Interviewer: The target is a DUF4469 domain-containing protein from Aeromicrobium.

Target sequence: MSSSPLSRFLRGLAKSPIIGNLFSGRGLSVSAPDIVVPDSDVEVTVTGVPSGEVCVIAIGTLVTQTLTAPAAGPVTATLKLAALVAPGEYEIKATLPASGRSATRKIAVVRNQQTYTKQK

Starting minibinder: SEREKLYRRIFRTKKRIVRYNRKIIRALKNGEKDLKKIKKDLKELAKLIDELVELQKDFISEEDKEKAKNFKKQVKNLSDKELKKLMKEFQ

Designer: Every structure here is a computed model of binder and target, and every outcome is a prediction rather than a measurement.

Interviewer: The first variant changes the binder with Leu52→Trp and Val53→Ala in helix 2, plus Phe71→Tyr and Gln74→Asn in helix 3. What happens?

Designer: Predicted binding is weaker, so the starting design remains our baseline. Binder Phe71 originally rests against the target's Leu6, Phe9 and Leu10, while the other three positions make little or no contact. A hydroxyl may suit that greasy patch poorly, but the variant cannot be placed reliably on the target, and no single mutation can be blamed.

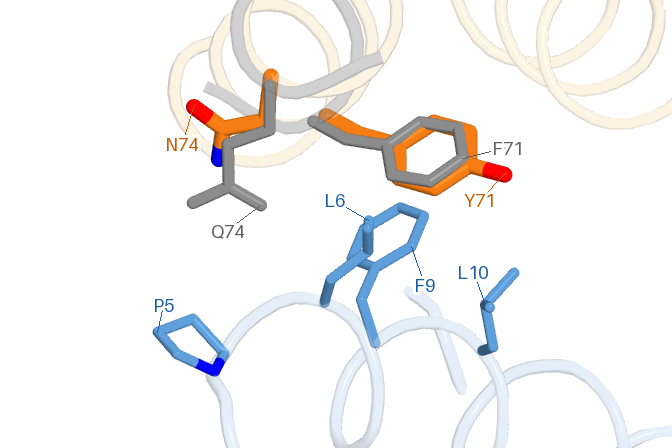
Phe71→Tyr and Gln74→Asn are overlaid on the earlier pose near target Pro5, Leu6, Phe9 and Leu10, with old side chains gray, new ones orange and target residues blue. Here and below, any dashes link polar atoms that lie close in one sampled model; some don't hold up in repeat predictions, and the text doesn't count them.

Interviewer: What about Glu4→Val, Lys14→Ala and Val18→Arg in helix 1, with Gln56→Arg in helix 2?

Designer: That variant scores above the baseline and replaces it. The binder shifts, and two previously idle positions engage: Val4 meets target Pro97 and Ala98, and Arg56 hydrogen-bonds to the backbone of target Pro17 and Ile18. Binder positions 14 and 18 move from target Ile19 to Phe23. Valine suits a nonpolar surface and arginine can reach distant carbonyls, though the credit belongs to the set.

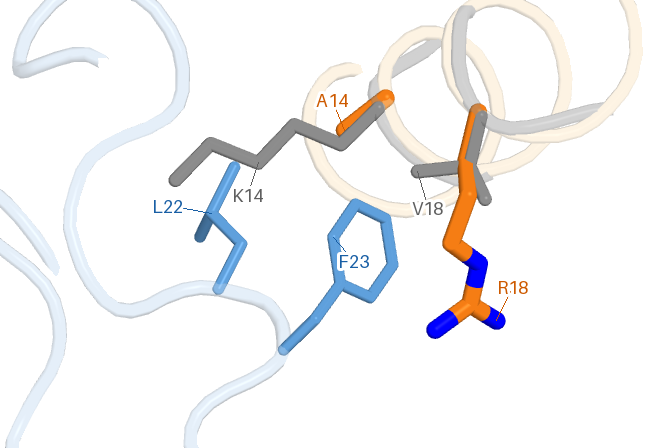
Lys14→Ala and Val18→Arg appear beside target Leu22 and Phe23, with the old binder overlaid on the new pose.

Interviewer: How does Asp64→Trp in helix 3 fare?

Designer: It is expected to enhance affinity, and it carries forward. The aspartate touches only Pro17 on the target, whereas tryptophan spreads across Phe9, Leu13, Ser16, Pro17 and Ile18. A broad aromatic ring probably fits this mostly hydrophobic junction of helix and loop better than a small charged group.

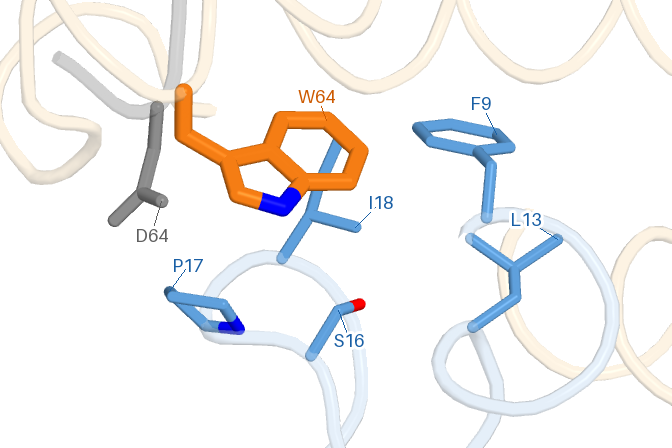
Asp64→Trp is shown with target Phe9, Leu13, Ser16, Pro17 and Ile18.

Interviewer: And Arg3→His, near the start of helix 1?

Designer: It scores below the baseline, so arginine stays. Binder Arg3 hydrogen-bonds to the backbone of target Gly52 and lies along Val54 and Thr68. Histidine contacts target Val110 instead, and binder Tyr7 loses its bond to the backbone of target Ser51. Arginine's reach seems to help hold this end of the helix in place.

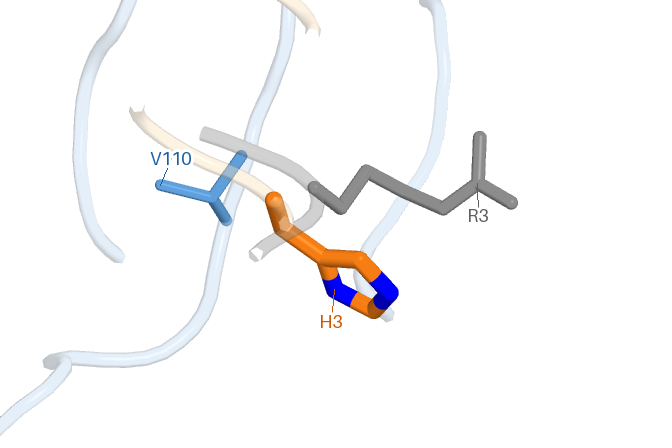
Arg3→His appears near target Val110, with the old binder overlaid on the new pose.

Interviewer: What does Ile10→Phe do, further along that helix?

Designer: Predicted binding is far weaker, and we keep isoleucine. It sits against target Leu22, while phenylalanine meets target Ile18 instead. Binder Arg3 also loses its hold on target Gly52, Val54 and Thr68. Both side chains are hydrophobic, so shape is the likely problem, with the larger ring disturbing how the helix sits.

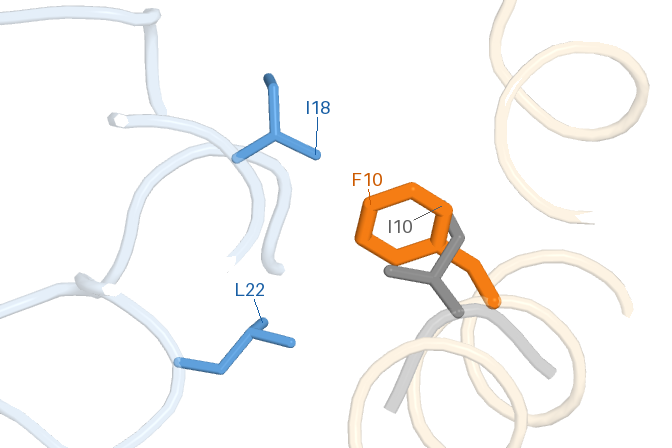
Ile10→Phe is shown with target Ile18 and Leu22.

Interviewer: What comes of Gln74→Met in helix 3?

Designer: Predicted binding is stronger, making this the new baseline. Glutamine contacts target Leu6, and methionine covers Pro5 as well. A flexible nonpolar chain plausibly matches those residues better than an amide does. The gain comes despite some losses, including binder Arg56's bond to the backbone of target Ile18.

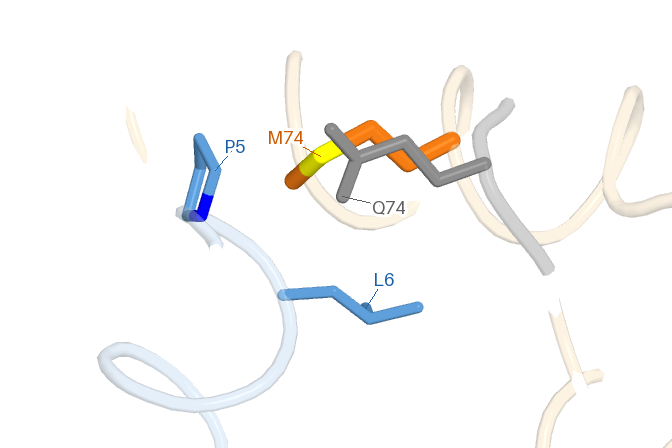
Gln74→Met is shown beside target Pro5 and Leu6.

Interviewer: Suppose Phe11→Ile in helix 1 comes with Lys67→Leu and Phe71→Val in helix 3?

Designer: Together they are expected to reduce affinity, so none is kept. Binder Phe11 lies against target Leu22, Glu53 and Ser99, but isoleucine only grazes Ala98 and Ser99. Binder Val71 retains target Phe9 while giving up Leu6 and Leu10, and position 67 touches that same phenylalanine either way. Shrinking the aromatics probably leaves gaps, though the effects cannot be separated.

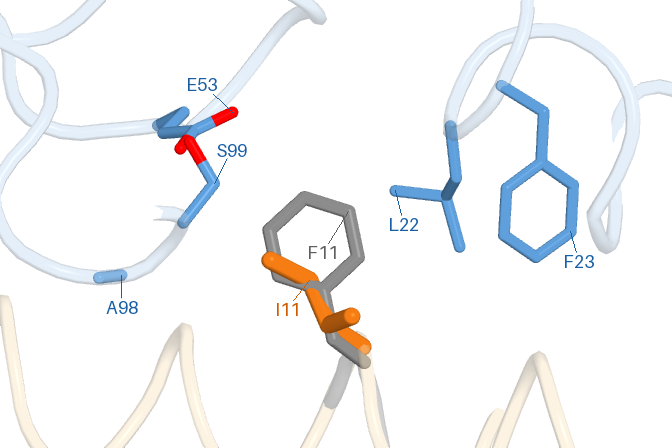
Phe11→Ile is shown with target Leu22, Phe23, Glu53, Ala98 and Ser99.

Interviewer: And Phe11→Arg alone?

Designer: This scores below the baseline too and is dropped. Arginine bonds to the backbone of target Leu22 and leans on Phe23, but abandons the ring's contacts with Glu53 and Ser99. No salt bridge to target Glu53 appears, and binder Arg3 loses its backbone bond. An opposite charge nearby is apparently no substitute for ring packing.

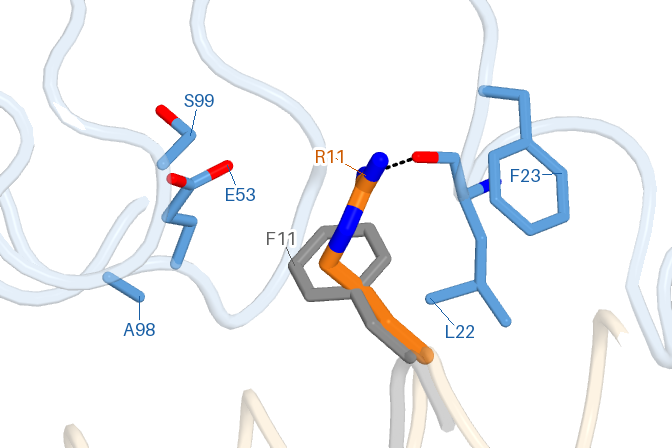
Phe11→Arg is shown with target Leu22, Phe23, Glu53, Ala98 and Ser99.

Interviewer: What about Phe11→Tyr?

Designer: Tyrosine is expected to enhance affinity and joins the baseline. It preserves the contacts with target Leu22, Glu53 and Ser99, reaches Phe23 and Ala98, and hydrogen-bonds to Glu53. The likely advantage is that the ring still fills the space while its hydroxyl gives the glutamate a polar partner.

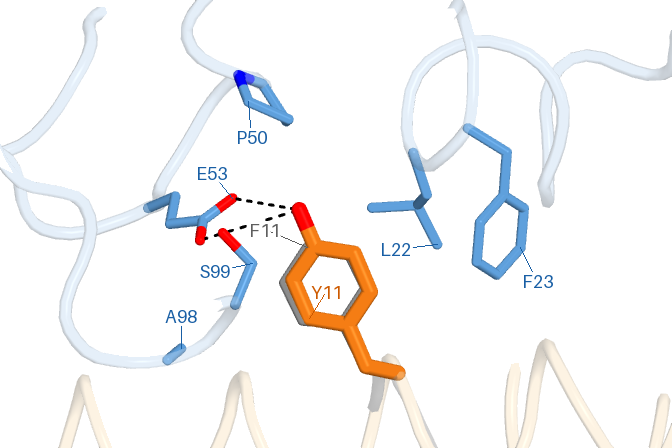
Phe11→Tyr is shown with target Leu22, Phe23, Pro50, Glu53, Ala98 and Ser99.

Interviewer: How does Lys73→Ser in helix 3 compare?

Designer: Predicted binding is about the same, so lysine remains. Neither side chain makes lasting contact with the target, which probably explains why length and charge matter little here.

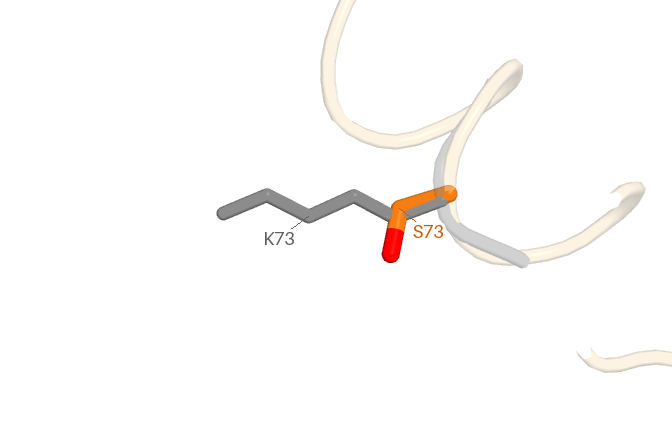
Lys73→Ser is shown with no target residue close enough to draw.

Interviewer: What happens with Val4→Ile in helix 1, Ile49→Val in helix 2 and Phe59→Tyr in the following loop?

Designer: The variant scores above the baseline, and all three carry forward. Binder Ile4 keeps valine's partners, target Val54, Pro97 and Ala98. Binder Tyr59 likewise keeps target Ser51, Gly52 and Ala71, while binder Val49 retains target Leu13 but loses Phe9. These contacts do not explain the gain or show which mutation supplies it.

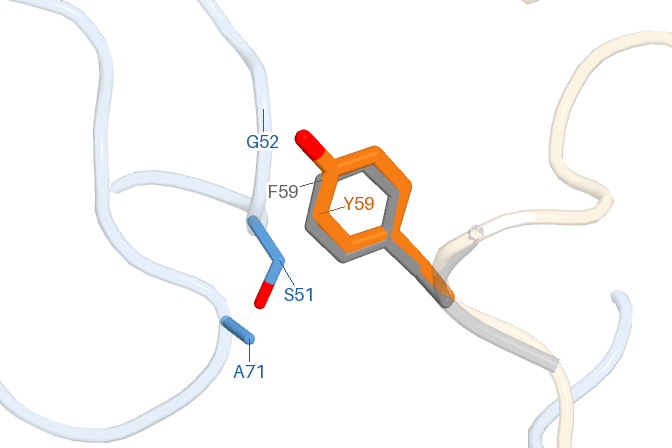
Phe59→Tyr is shown beside target Ser51, Gly52 and Ala71.

Interviewer: And Arg8→Ala in helix 1?

Designer: Predicted binding is weaker, so the baseline stands. Arginine hydrogen-bonds to the backbone of target Pro97 and rests on Ala98, whereas alanine merely brushes Ala98. A methyl group cannot supply that bond or reach as far, and with no contacts changing elsewhere, this local loss is the likely cause.

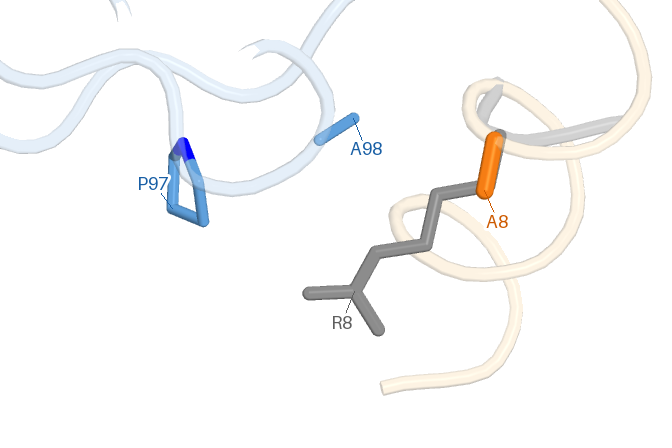
Arg8→Ala is shown with target Pro97 and Ala98.

Interviewer: What does Leu42→Phe in helix 2 do?

Designer: It scores roughly level with the baseline, and leucine stays. Leucine touches target Leu10, and phenylalanine adds Leu6. This hydrophobic patch seems to have room for a ring, but the extra contact brings no clear predicted benefit.

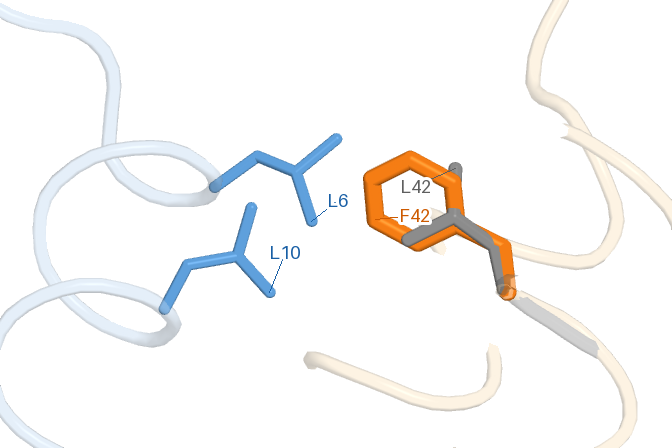
Leu42→Phe is shown beside target Leu6 and Leu10.

Interviewer: How about Glu89→Asp in helix 4?

Designer: Expected affinity is essentially unchanged, so we keep glutamate. Both acids bond to the backbone of target Ser4, and both use their own backbone to bond to target Arg11. Aspartate loses the side-chain bond and packing with target Ser4 but touches Ser7. The shared bonds may be why either length serves.

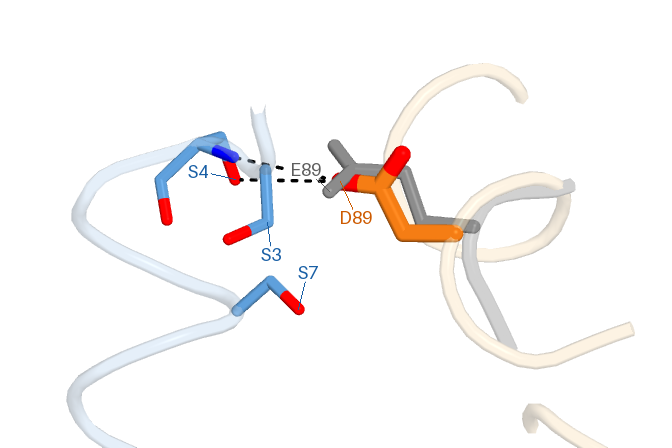
Glu89→Asp is shown with target Ser3, Ser4 and Ser7.

Interviewer: Where does Leu52→Ile in helix 2 land?

Designer: It scores about even with the baseline and is not adopted. The side chain trades target Ile18 for Ile19, and binder Ile60 also loses touch with target Ile18. Exchanging one hydrophobic neighbor for another appears to make little difference here.

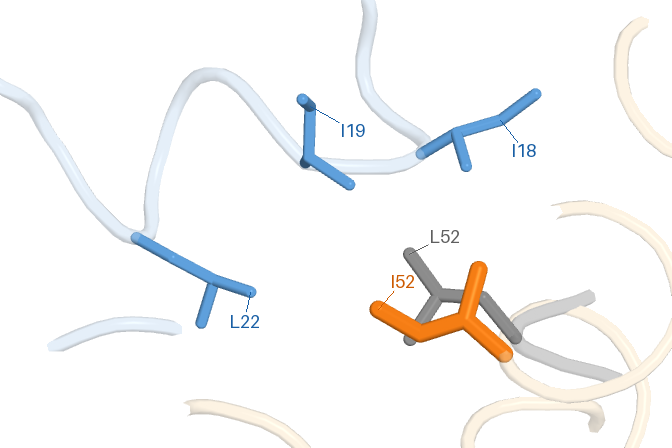
Leu52→Ile is shown with target Ile18, Ile19 and Leu22.

Interviewer: What follows from Ile4→Ser in helix 1?

Designer: It is expected to reduce affinity sharply, so isoleucine stays. Isoleucine nestles against target Val54, Pro97 and Ala98, while serine finds no stable partner. Binder Arg3 and Arg8 also lose their bonds to the target backbone. That suggests hydrophobic packing here steadies the neighboring polar contacts, which a small hydroxyl side chain cannot do.

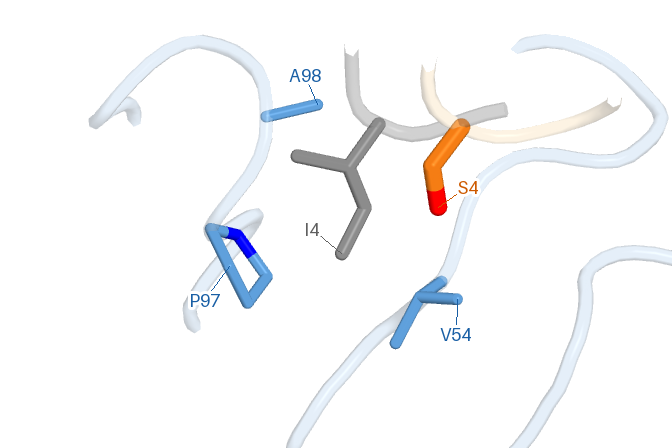
Ile4→Ser is shown beside target Val54, Pro97 and Ala98.

Interviewer: And Tyr11→Asn, in the same helix?

Designer: That scores far below the baseline, and tyrosine is retained. Asparagine only skims target Leu22 and Ser99, losing both the packing and the hydrogen bond at Glu53. Its amide can donate hydrogen bonds, but it probably lacks the reach and flat surface needed here. This fits the preference for an aromatic ring across the variants at this position.

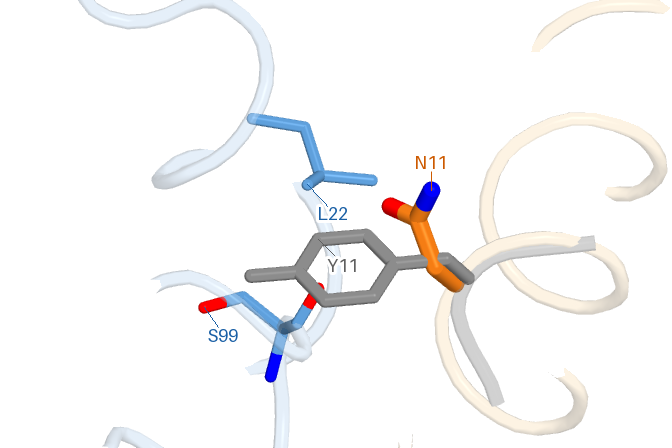
Tyr11→Asn appears near target Leu22 and Ser99, with the old binder overlaid on the new pose.

Interviewer: Which design comes out best overall?

Designer: The current baseline, which scores far above the start and has a confidently modelled interface. Its net mutations are Glu4→Ile, Phe11→Tyr, Lys14→Ala, Val18→Arg, Ile49→Val, Gln56→Arg, Phe59→Tyr, Asp64→Trp and Gln74→Met.

Final sequence: SERIKLYRRIYRTAKRIRRYNRKIIRALKNGEKDLKKIKKDLKELAKLVDELVELRKDYISEEWKEKAKNFKKMVKNLSDKELKKLMKEFQ

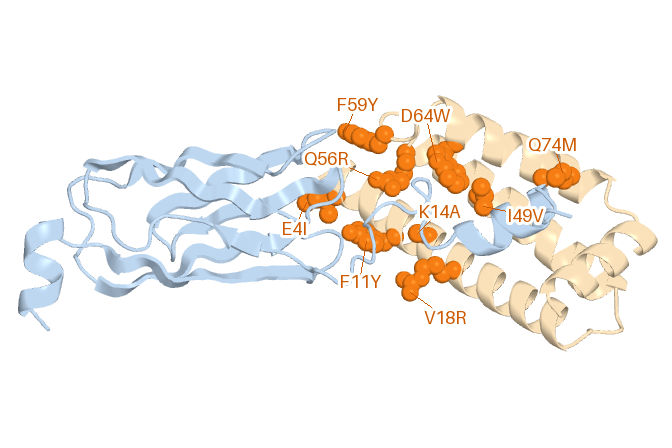
The whole final complex shows the target in pale blue and the binder in pale orange, with side chains that differ from the start as orange spheres.

Interviewer: So what does this target want from a binder?

Designer: The predictions favor hydrophobic cover over the target's helix from Pro5 to Leu13 and the loop after it. On the binder, that means a broad aromatic at 64 and a flexible nonpolar chain at 74, alongside Phe71, Leu86 and Phe90.

They also favor seating binder helix 1 against the neighboring strands and loops. That calls for a branched hydrophobic residue at 4 against target Val54, Pro97 and Ala98, isoleucine at 10 against target Leu22, and tyrosine at 11 bonding to target Glu53. Binder arginines at 3, 8 and 56 reach the target backbone, although the contribution of 56 is never isolated.

Binder positions 42, 52, 73 and 89 tolerate the substitutions tried. Helix 1 is less forgiving: the predictions argue against shortening the arginines at 3 and 8, and most strongly against a bulky ring at 10 or a small polar side chain at 4 or 11.